# Reading a charged, tryptophan-studded helical surface

The target is a bacterial protein of the ClbS/DfsB family, folded as a four-helix bundle. The family's namesake, ClbS, helps protect colibactin-producing bacteria from their own toxin.

Target sequence: MTIDIHERRAILQEIQSAWVELRNALRNLTEHEIVETGSWGAYSFKDMMAHIATWERLLMQRIQALEEGREPPTIDDIDAFNEEDIQRNQNLSLREVWDRFLETHEKLIELLERTPVLTRELVAADTYEHYREHLQDILEYEKRRSPSRRLKKE

The binder is an 87-residue miniprotein that meets the target mainly through its strands and the loops beside them.

Starting binder sequence: MRDLLGDDVQIVLQQNDEKVTLTLIFWGEGDVLYMMVDFLLERKDVDKLGGETKEEITDALLELEREKILEAQEAFKNGDRENITYN

Predicted structure:
Amino acid sequence: MTIDIHERRAILQEIQSAWVELRNALRNLTEHEIVETGSWGAYSFKDMMAHIATWERLLMQRIQALEEGREPPTIDDIDAFNEEDIQRNQNLSLREVWDRFLETHEKLIELLERTPVLTRELVAADTYEHYREHLQDILEYEKRRSPSRRLKKE
Amino acid sequence: MRDLLGDDVQIVLQQNDEKVTLTLIFWGEGDVLYMMVDFLLERKDVDKLGGETKEEITDALLELEREKILEAQEAFKNGDRENITYN
Repeated sequence: MTIDIHERRAILQEIQSAWVELRNALRNLTEHEIVETGSWGAYSFKDMMAHIATWERLLMQRIQALEEGREPPTIDDIDAFNEEDIQRNQNLSLREVWDRFLETHEKLIELLERTPVLTRELVAADTYEHYREHLQDILEYEKRRSPSRRLKKE
Repeated sequence: MRDLLGDDVQIVLQQNDEKVTLTLIFWGEGDVLYMMVDFLLERKDVDKLGGETKEEITDALLELEREKILEAQEAFKNGDRENITYN
């Protein structure tokens, strides 16, 4: 049942590589671009950051349930859940969202390093596949926007 | 070192078997404008500094990179907000 240390390392390396690419793409956006409603479908990239953190927290909850021998909770209508979650988080400041985005990921990595239930199947959809999907959304946005610079202090 | 930086700096350590990244985010008034600084380090070099906990390693790296960090903070206060990566 428990994967060996080499497979654990490979999974974590894939997660970290995809995360770093996503984070760096977000880092390259200006403050205006990150908060602009409409840059990511009906939403902003700030909304995307909170959305990713929500799914990482749900993954941690699934892992906790599995460690305790319980059935993980399920979500029947993912689109409705995502819409409600994004609306719930829209009042967060950019600082609060960066804090949540970075801290949730670090807590997830700490858990994945130690958990006996780690498998690639358990984590792929909510980690590297999810990060890669949204990295593509940022790259597509960059192709259609005009170049911009970060604002200087007034 | 944390005392010198103040409350408007966010500090994150990310690490694996090969690499360590120290990230600082400097926040301006109202938590709107920010500047992000990354230090990309090799695990082997970080291990030479000592420290067992994430907090201890972070504190050691803050001292190691002290001059660059304070220069970046001063640049941010003076309106230079271009993100920085140190290798």

No binder described here has been made or tested: the structures and the binding effects alike are computed.

The site lies mostly on the target's helices and mixes two characters. Arginines R9, R23, R27 and R95 supply positive charge, while E31, D99, E103, E106 and E110 supply negative charge. Between them sit greasy and aromatic residues, including L94, W98 and L102. The starting binder answers with acids D8, D17, D31 and D38 near the arginines, K54 near E106 and E110, and a nonpolar group of V12, W27, Y34 and M36. Each round below makes one mutation in the working design, the best version so far.

## The aromatic on strand 2

The first round tries W27Y, and the mutation is predicted to be severely damaging. The binder's W27 sits on strand 2, where it lies against the target's L94, R95 and W98. With tyrosine there, the calculation no longer places the binder on this site with any confidence, so there are no reliable new contacts to compare. Tyrosine is aromatic too, but smaller and more polar, and the likely reason is that it fills this largely nonpolar spot less well. The working design keeps W27.

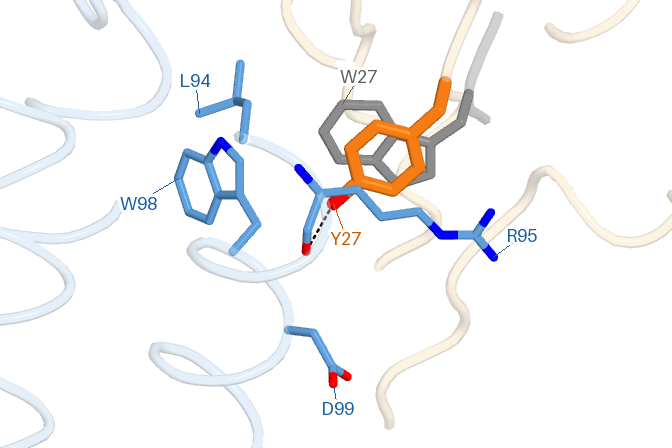
Close-up of W27Y, with the old side chain in gray, the new one in orange and the target's L94, R95, W98 and D99 in blue. In every panel, a dashed line is a polar contact in that particular model; the description keeps to bonds found in a majority of the models.

## The loop into strand 3

L33E comes next, and it is predicted to be advantageous. L33 belongs to the loop just ahead of strand 3 and rests against the target's E31. The new glutamate makes only slight contact with E31, and the binder's R81 loses its salt bridge to that same residue. Elsewhere, the binder's I25 now packs against W98. The contacts don't clearly explain the gain, since glutamate facing glutamate is no obvious attraction. The mutation is carried forward, and E33 is now part of the working design.

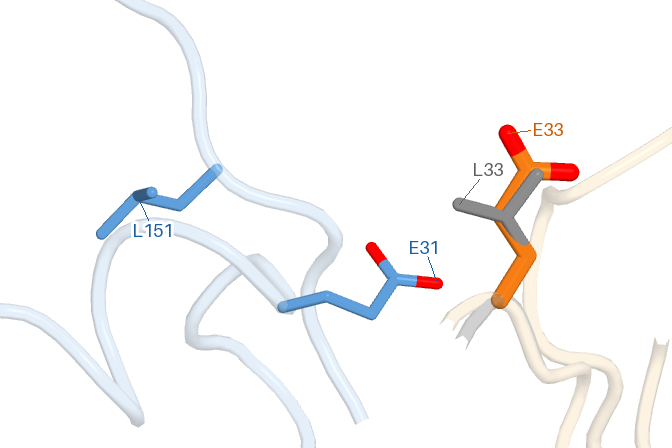
Close-up of L33E, with the target's E31 and L151.

One residue along, Y34F is disfavored by the calculation. In the working design Y34 packs on the target's E31, L94 and W98, hydrogen-bonds to W98, and makes a backbone hydrogen bond to E31. Phenylalanine still covers L94 and W98 and reaches the target's I34, but both hydrogen bonds disappear. Phenylalanine is tyrosine without the hydroxyl, so the lost polar contact with W98 probably matters. E33 packs more closely on E31 here, which doesn't make up the difference. Y34 stays.

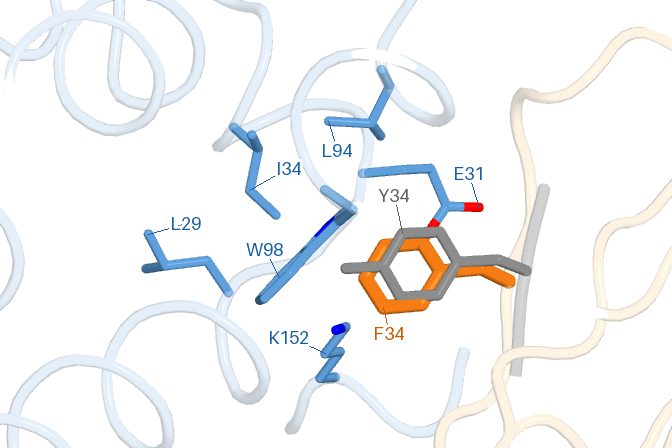
Close-up of Y34F, with the target's L29, E31, I34, L94, W98 and K152.

## The loop before strand 4

N83W, in the loop leading into strand 4, is predicted to bind more weakly than the working design. N83 uses its side chain to hydrogen-bond to the backbone of the target's R27, and it also packs on that residue. Tryptophan keeps the packing and adds contact and a hydrogen bond with N28, but it loses the bond to R27's backbone. The binder's T85 also lets go of R27, and I25 of W98. A bulky aromatic seems a poor substitute for a small polar side chain here. The asparagine remains.

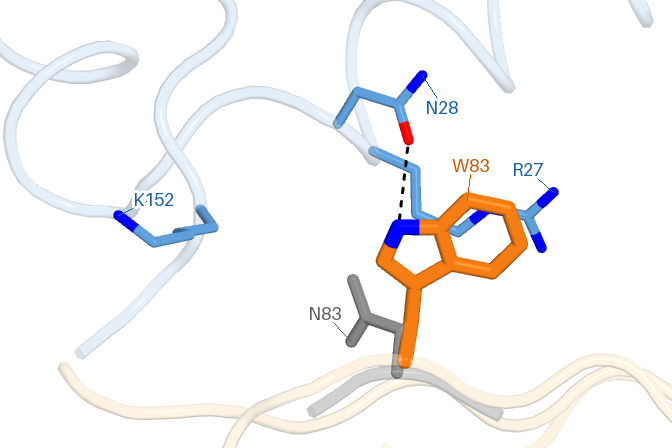
Close-up of N83W, with the target's R27, N28 and K152.

## Across strands 3 and 1

At M36, in strand 3, the mutation is M36Q, and the predicted loss of binding is large. Methionine packs on the target's R27 and W98. Glutamine is similar in length, still touches both, and even gains a hydrogen bond to R23, while I25 loses its packing on W98. The extra polar contact evidently doesn't compensate in the model. A plausible reading is that a nonpolar side chain suits the face of W98 better than a polar amide does. The working design is unchanged.

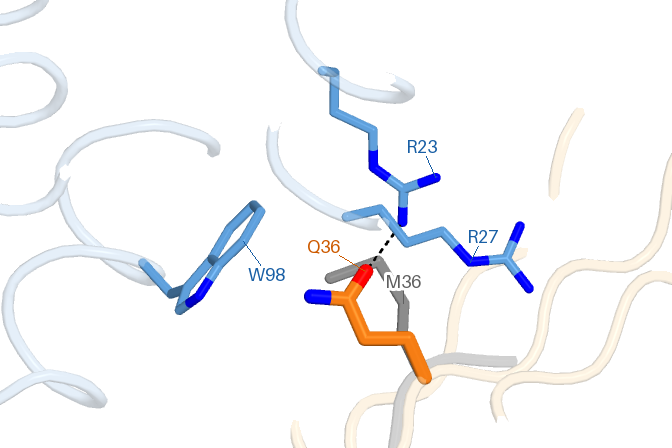
Close-up of M36Q, with the target's R23, R27 and W98.

V9D moves to strand 1 and is strongly disfavored by the calculation. V9 itself only grazes the target's R95, and the aspartate that replaces it makes no steady contact at all. The damage shows up next door: D7 loses its backbone hydrogen bond to R95, and D8 trades its salt bridge with R95 for mere packing. I25 also comes away from W98. An acid near an arginine looks sensible on paper, but this one appears to disturb neighbors that already do the job. V9 is retained.

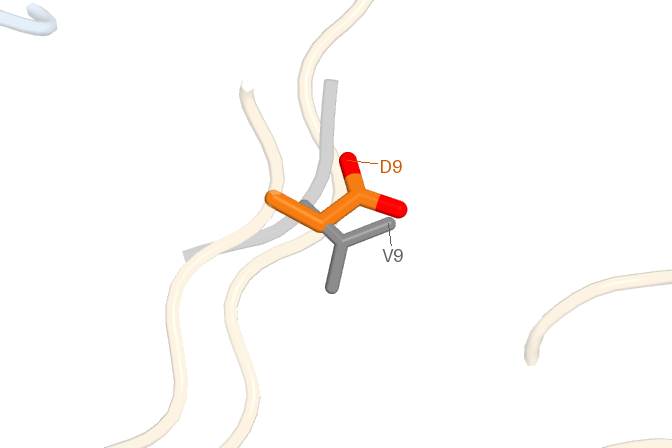
Close-up of V9D, where no target residue is close enough to be drawn.

Back on strand 3, D38F is predicted to be very damaging. D38 forms salt bridges with two of the target's arginines, R23 and R27. Phenylalanine packs against both but carries no charge to pair with theirs, which is the probable cause of the loss. Two new hydrogen bonds, from Q14 to R23 and from the backbone of M36 to R27, don't rescue it, and N16 drops its hydrogen bond to the target's Q16. The aspartate keeps its place.

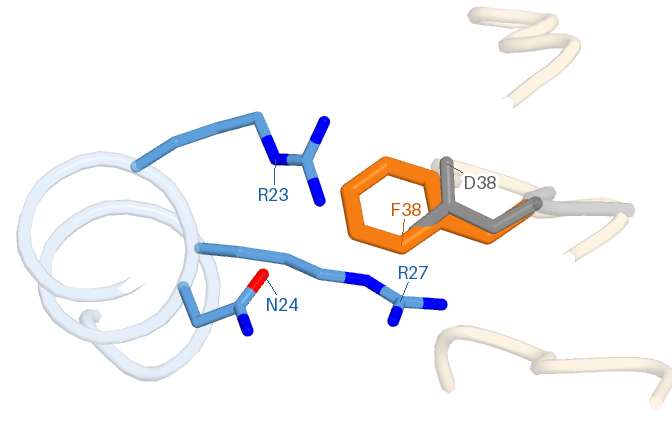
Close-up of D38F, with the target's R23, N24 and R27.

## Position 33 once more, and the strand edges

E33K reverses the charge at the position changed earlier, and the prediction barely moves: the mutation is tolerated. Lysine, like glutamate, makes only light contact with the target's E31. Opposite charges giving much the same result suggests that charge pairing with E31 is not what matters at this position. Both residues are polar where the original leucine was greasy, which may be the useful difference. With nothing gained, E33 stays in the working design.

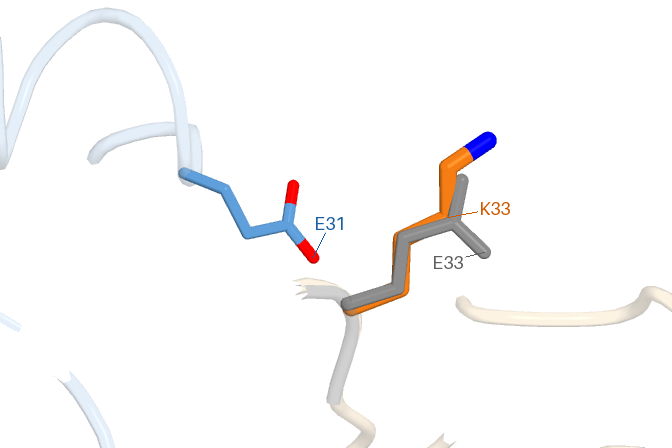
Close-up of E33K, with the target's E31.

Q14M, on strand 1, is likewise predicted to be tolerated, with binding about level with the working design. Q14 packs on the target's E106; methionine leaves that residue and just brushes W19. Exchanging one modest contact for another, and a polar side chain for a nonpolar one, seems to cost and earn little. The glutamine is kept.

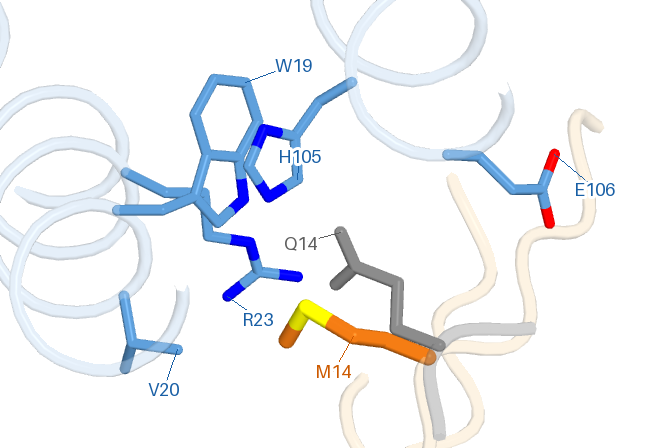
Close-up of Q14M, with the target's W19, V20, R23, H105 and E106.

I84R, on strand 4, makes no real difference in the calculation either. The contact at this position is a hydrogen bond from the binder's backbone to the target's R27, and it survives the mutation. Because the side chain isn't making that bond, even a change from greasy to positively charged can plausibly pass without much effect. I84 remains in place.

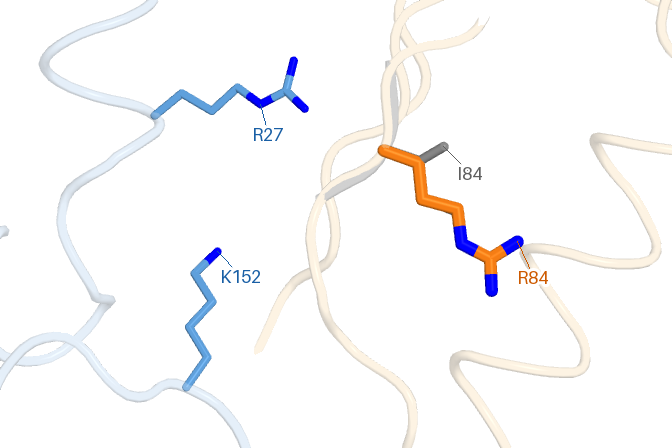
Close-up of I84R, with the target's R27 and K152.

## The acids and the asparagine

N83E returns to the loop before strand 4 and is predicted to be damaging. Glutamate packs on the target's R27 and forms a salt bridge with it, and R81 recovers a salt bridge to E31. What goes missing is the side-chain hydrogen bond to R27's backbone, the same bond that tryptophan lost at this position. That shared loss is the likeliest explanation, since the added charge pairing hasn't made up for it. The working design holds on to N83.

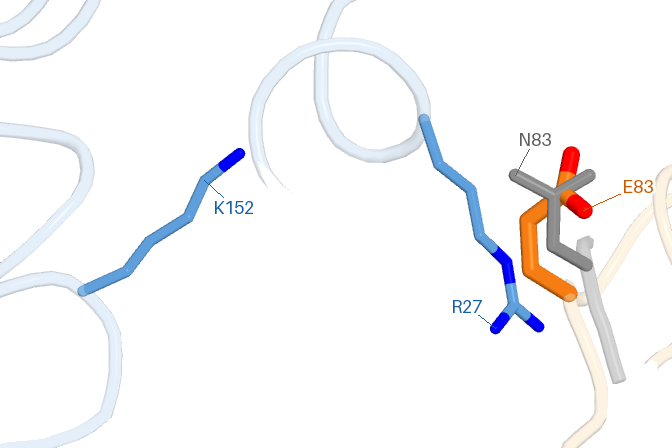
Close-up of N83E, with the target's R27 and K152.

D8E, in the loop before strand 1, is predicted to bind more weakly. Both the old and the new side chain form a salt bridge with the target's R95, so the listed contacts don't account for the drop. Glutamate carries the same charge on a longer side chain, and that extra length may simply fit less well. D8 stays.

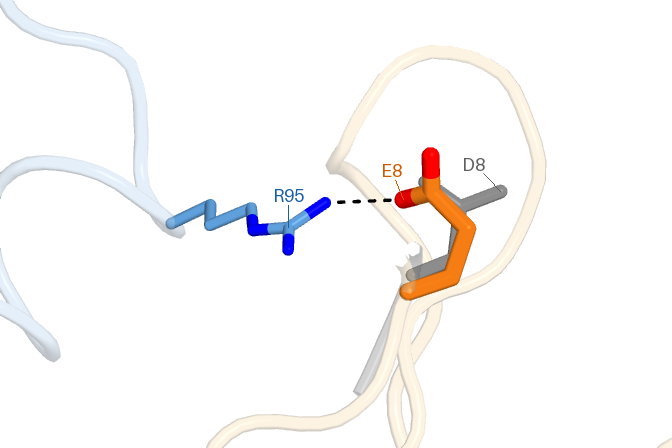
Close-up of D8E, with the target's R95.

## The middle of strand 1

V12Y is favored by the calculation over the working design. V12 packs only on the target's L102. Tyrosine keeps that contact, adds packing on D99 and E106, and hydrogen-bonds to D99. The binder's Q10 gives up its own hydrogen bond and packing with D99, so the newcomer partly takes over a neighbor's role. A larger side chain that is both aromatic and polar plausibly suits a patch where a leucine sits among acids. Y12 joins E33 in the working design.

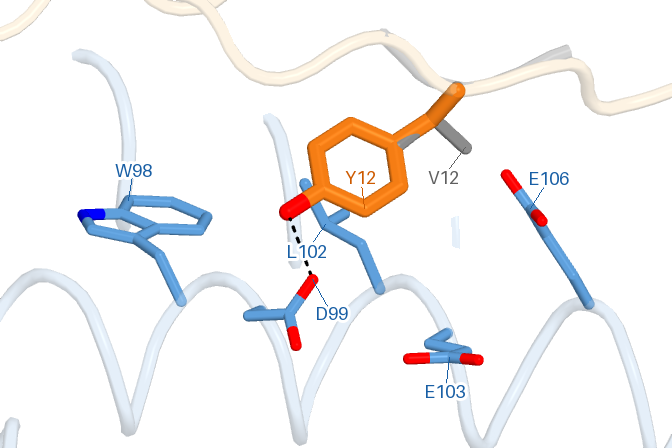
Close-up of V12Y, with the target's W98, D99, L102, E103 and E106.

## Strand 3 revisited

D38T is predicted to be strongly damaging. Threonine manages a hydrogen bond to the target's R27, but the salt bridges to R23 and R27 are gone, and I84 loses its backbone hydrogen bond to R27. A neutral polar group appears to be a weak replacement for a negative charge between two arginines. The working design retains D38.

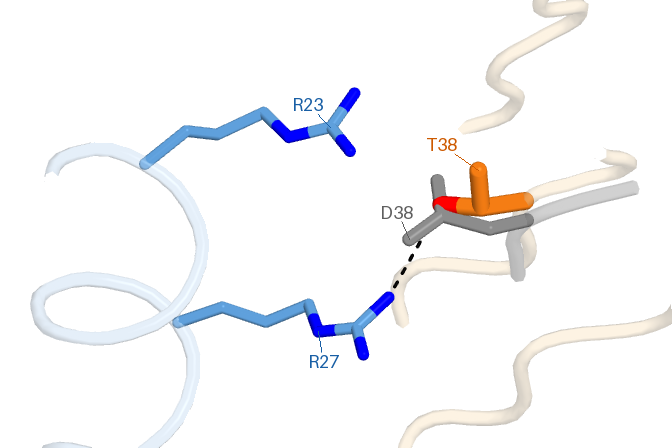
Close-up of D38T, with the target's R23 and R27.

D38A, at the same position, also brings a large predicted loss. Alanine scarcely reaches R27 and offers neither charge nor polarity. Other contacts thin out as well: Y12 with E106, N16 with Q16, and T23 with R23. Phenylalanine, threonine and alanine differ in size and polarity, yet all lack the negative charge, which points to charge as the key property. The aspartate stands.

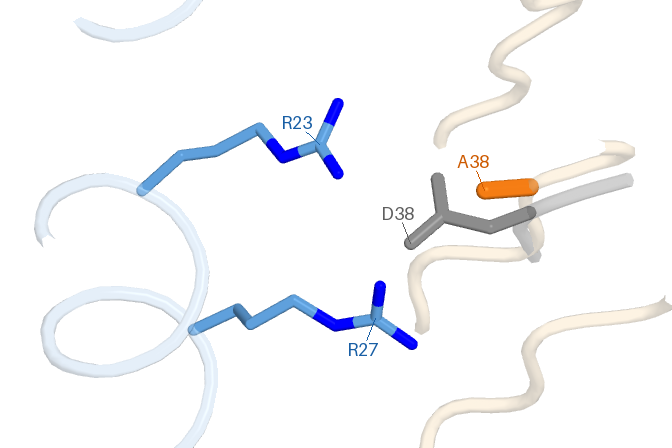
Close-up of D38A, with the target's R23 and R27.

Y34I is disfavored by the calculation. Isoleucine makes a backbone hydrogen bond to the target's E31 and still packs on E31 and W98, but it loses L94 and the hydrogen bond to W98. Phenylalanine lost that W98 bond too, so the hydroxyl again looks important. Y34 is kept.

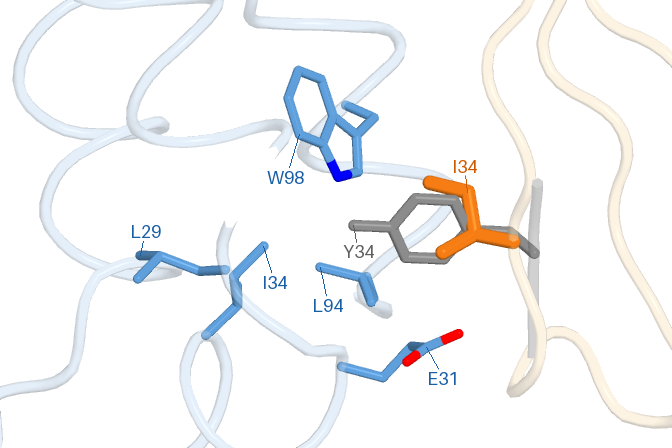
Close-up of Y34I, with the target's L29, E31, I34, L94 and W98.

## The loop before strand 1

D7E is predicted to be tolerated, leaving binding about where it was. Residue 7 meets the target's R95 through a backbone hydrogen bond, which is present with either acid. A slightly longer side chain of the same charge therefore has little reason to matter. D7 stays in the design.

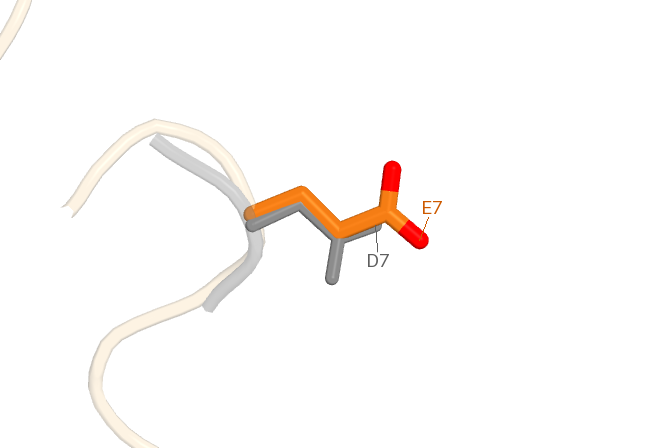
Close-up of D7E, where no target residue is close enough to be drawn.

## The finished design

The best design carries two mutations, L33E and V12Y, and is predicted to bind far more tightly than the starting binder.

Final binder sequence: MRDLLGDDVQIYLQQNDEKVTLTLIFWGEGDVEYMMVDFLLERKDVDKLGGETKEEITDALLELEREKILEAQEAFKNGDRENITYN

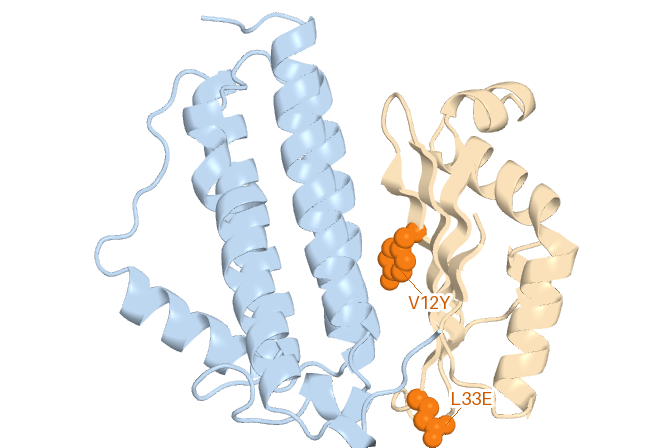
The whole final complex, with the target in pale blue, the binder in pale orange and the side chains that differ from the start as orange spheres.

## What this target wants from a binder

The predictions favor a binder that matches the site's two characters separately. Around the target's L94 and W98, they favor large or nonpolar side chains: tryptophan at 27, tyrosine at 34 and methionine at 36. At 34 an aromatic ring isn't enough, since removing the hydroxyl is also predicted to hurt. Near D99, L102 and E106, tyrosine at 12 is preferred to valine, probably because it combines bulk with a polar group.

Beside the arginines, the calculation favors acids of the right size in the right place. Aspartate at 38, facing R23 and R27, is the clearest case, as all three uncharged replacements fare far worse. Aspartate at 8 pairs with R95 and is preferred to glutamate, though the contacts don't show why. More acid isn't automatically better: V9D is predicted to be very damaging, and N83E gains a salt bridge yet still loses ground. At 83, the predictions favor asparagine, whose side chain bonds to R27's backbone.

Other positions leave more freedom. At 7 and 84 the contact comes from the binder's backbone, and the single substitution tried at each is tolerated. Position 14 accepts methionine as readily as glutamine. At 33, glutamate is preferred to leucine and lysine does about as well, so a polar residue seems the sensible choice, although the reason remains uncertain.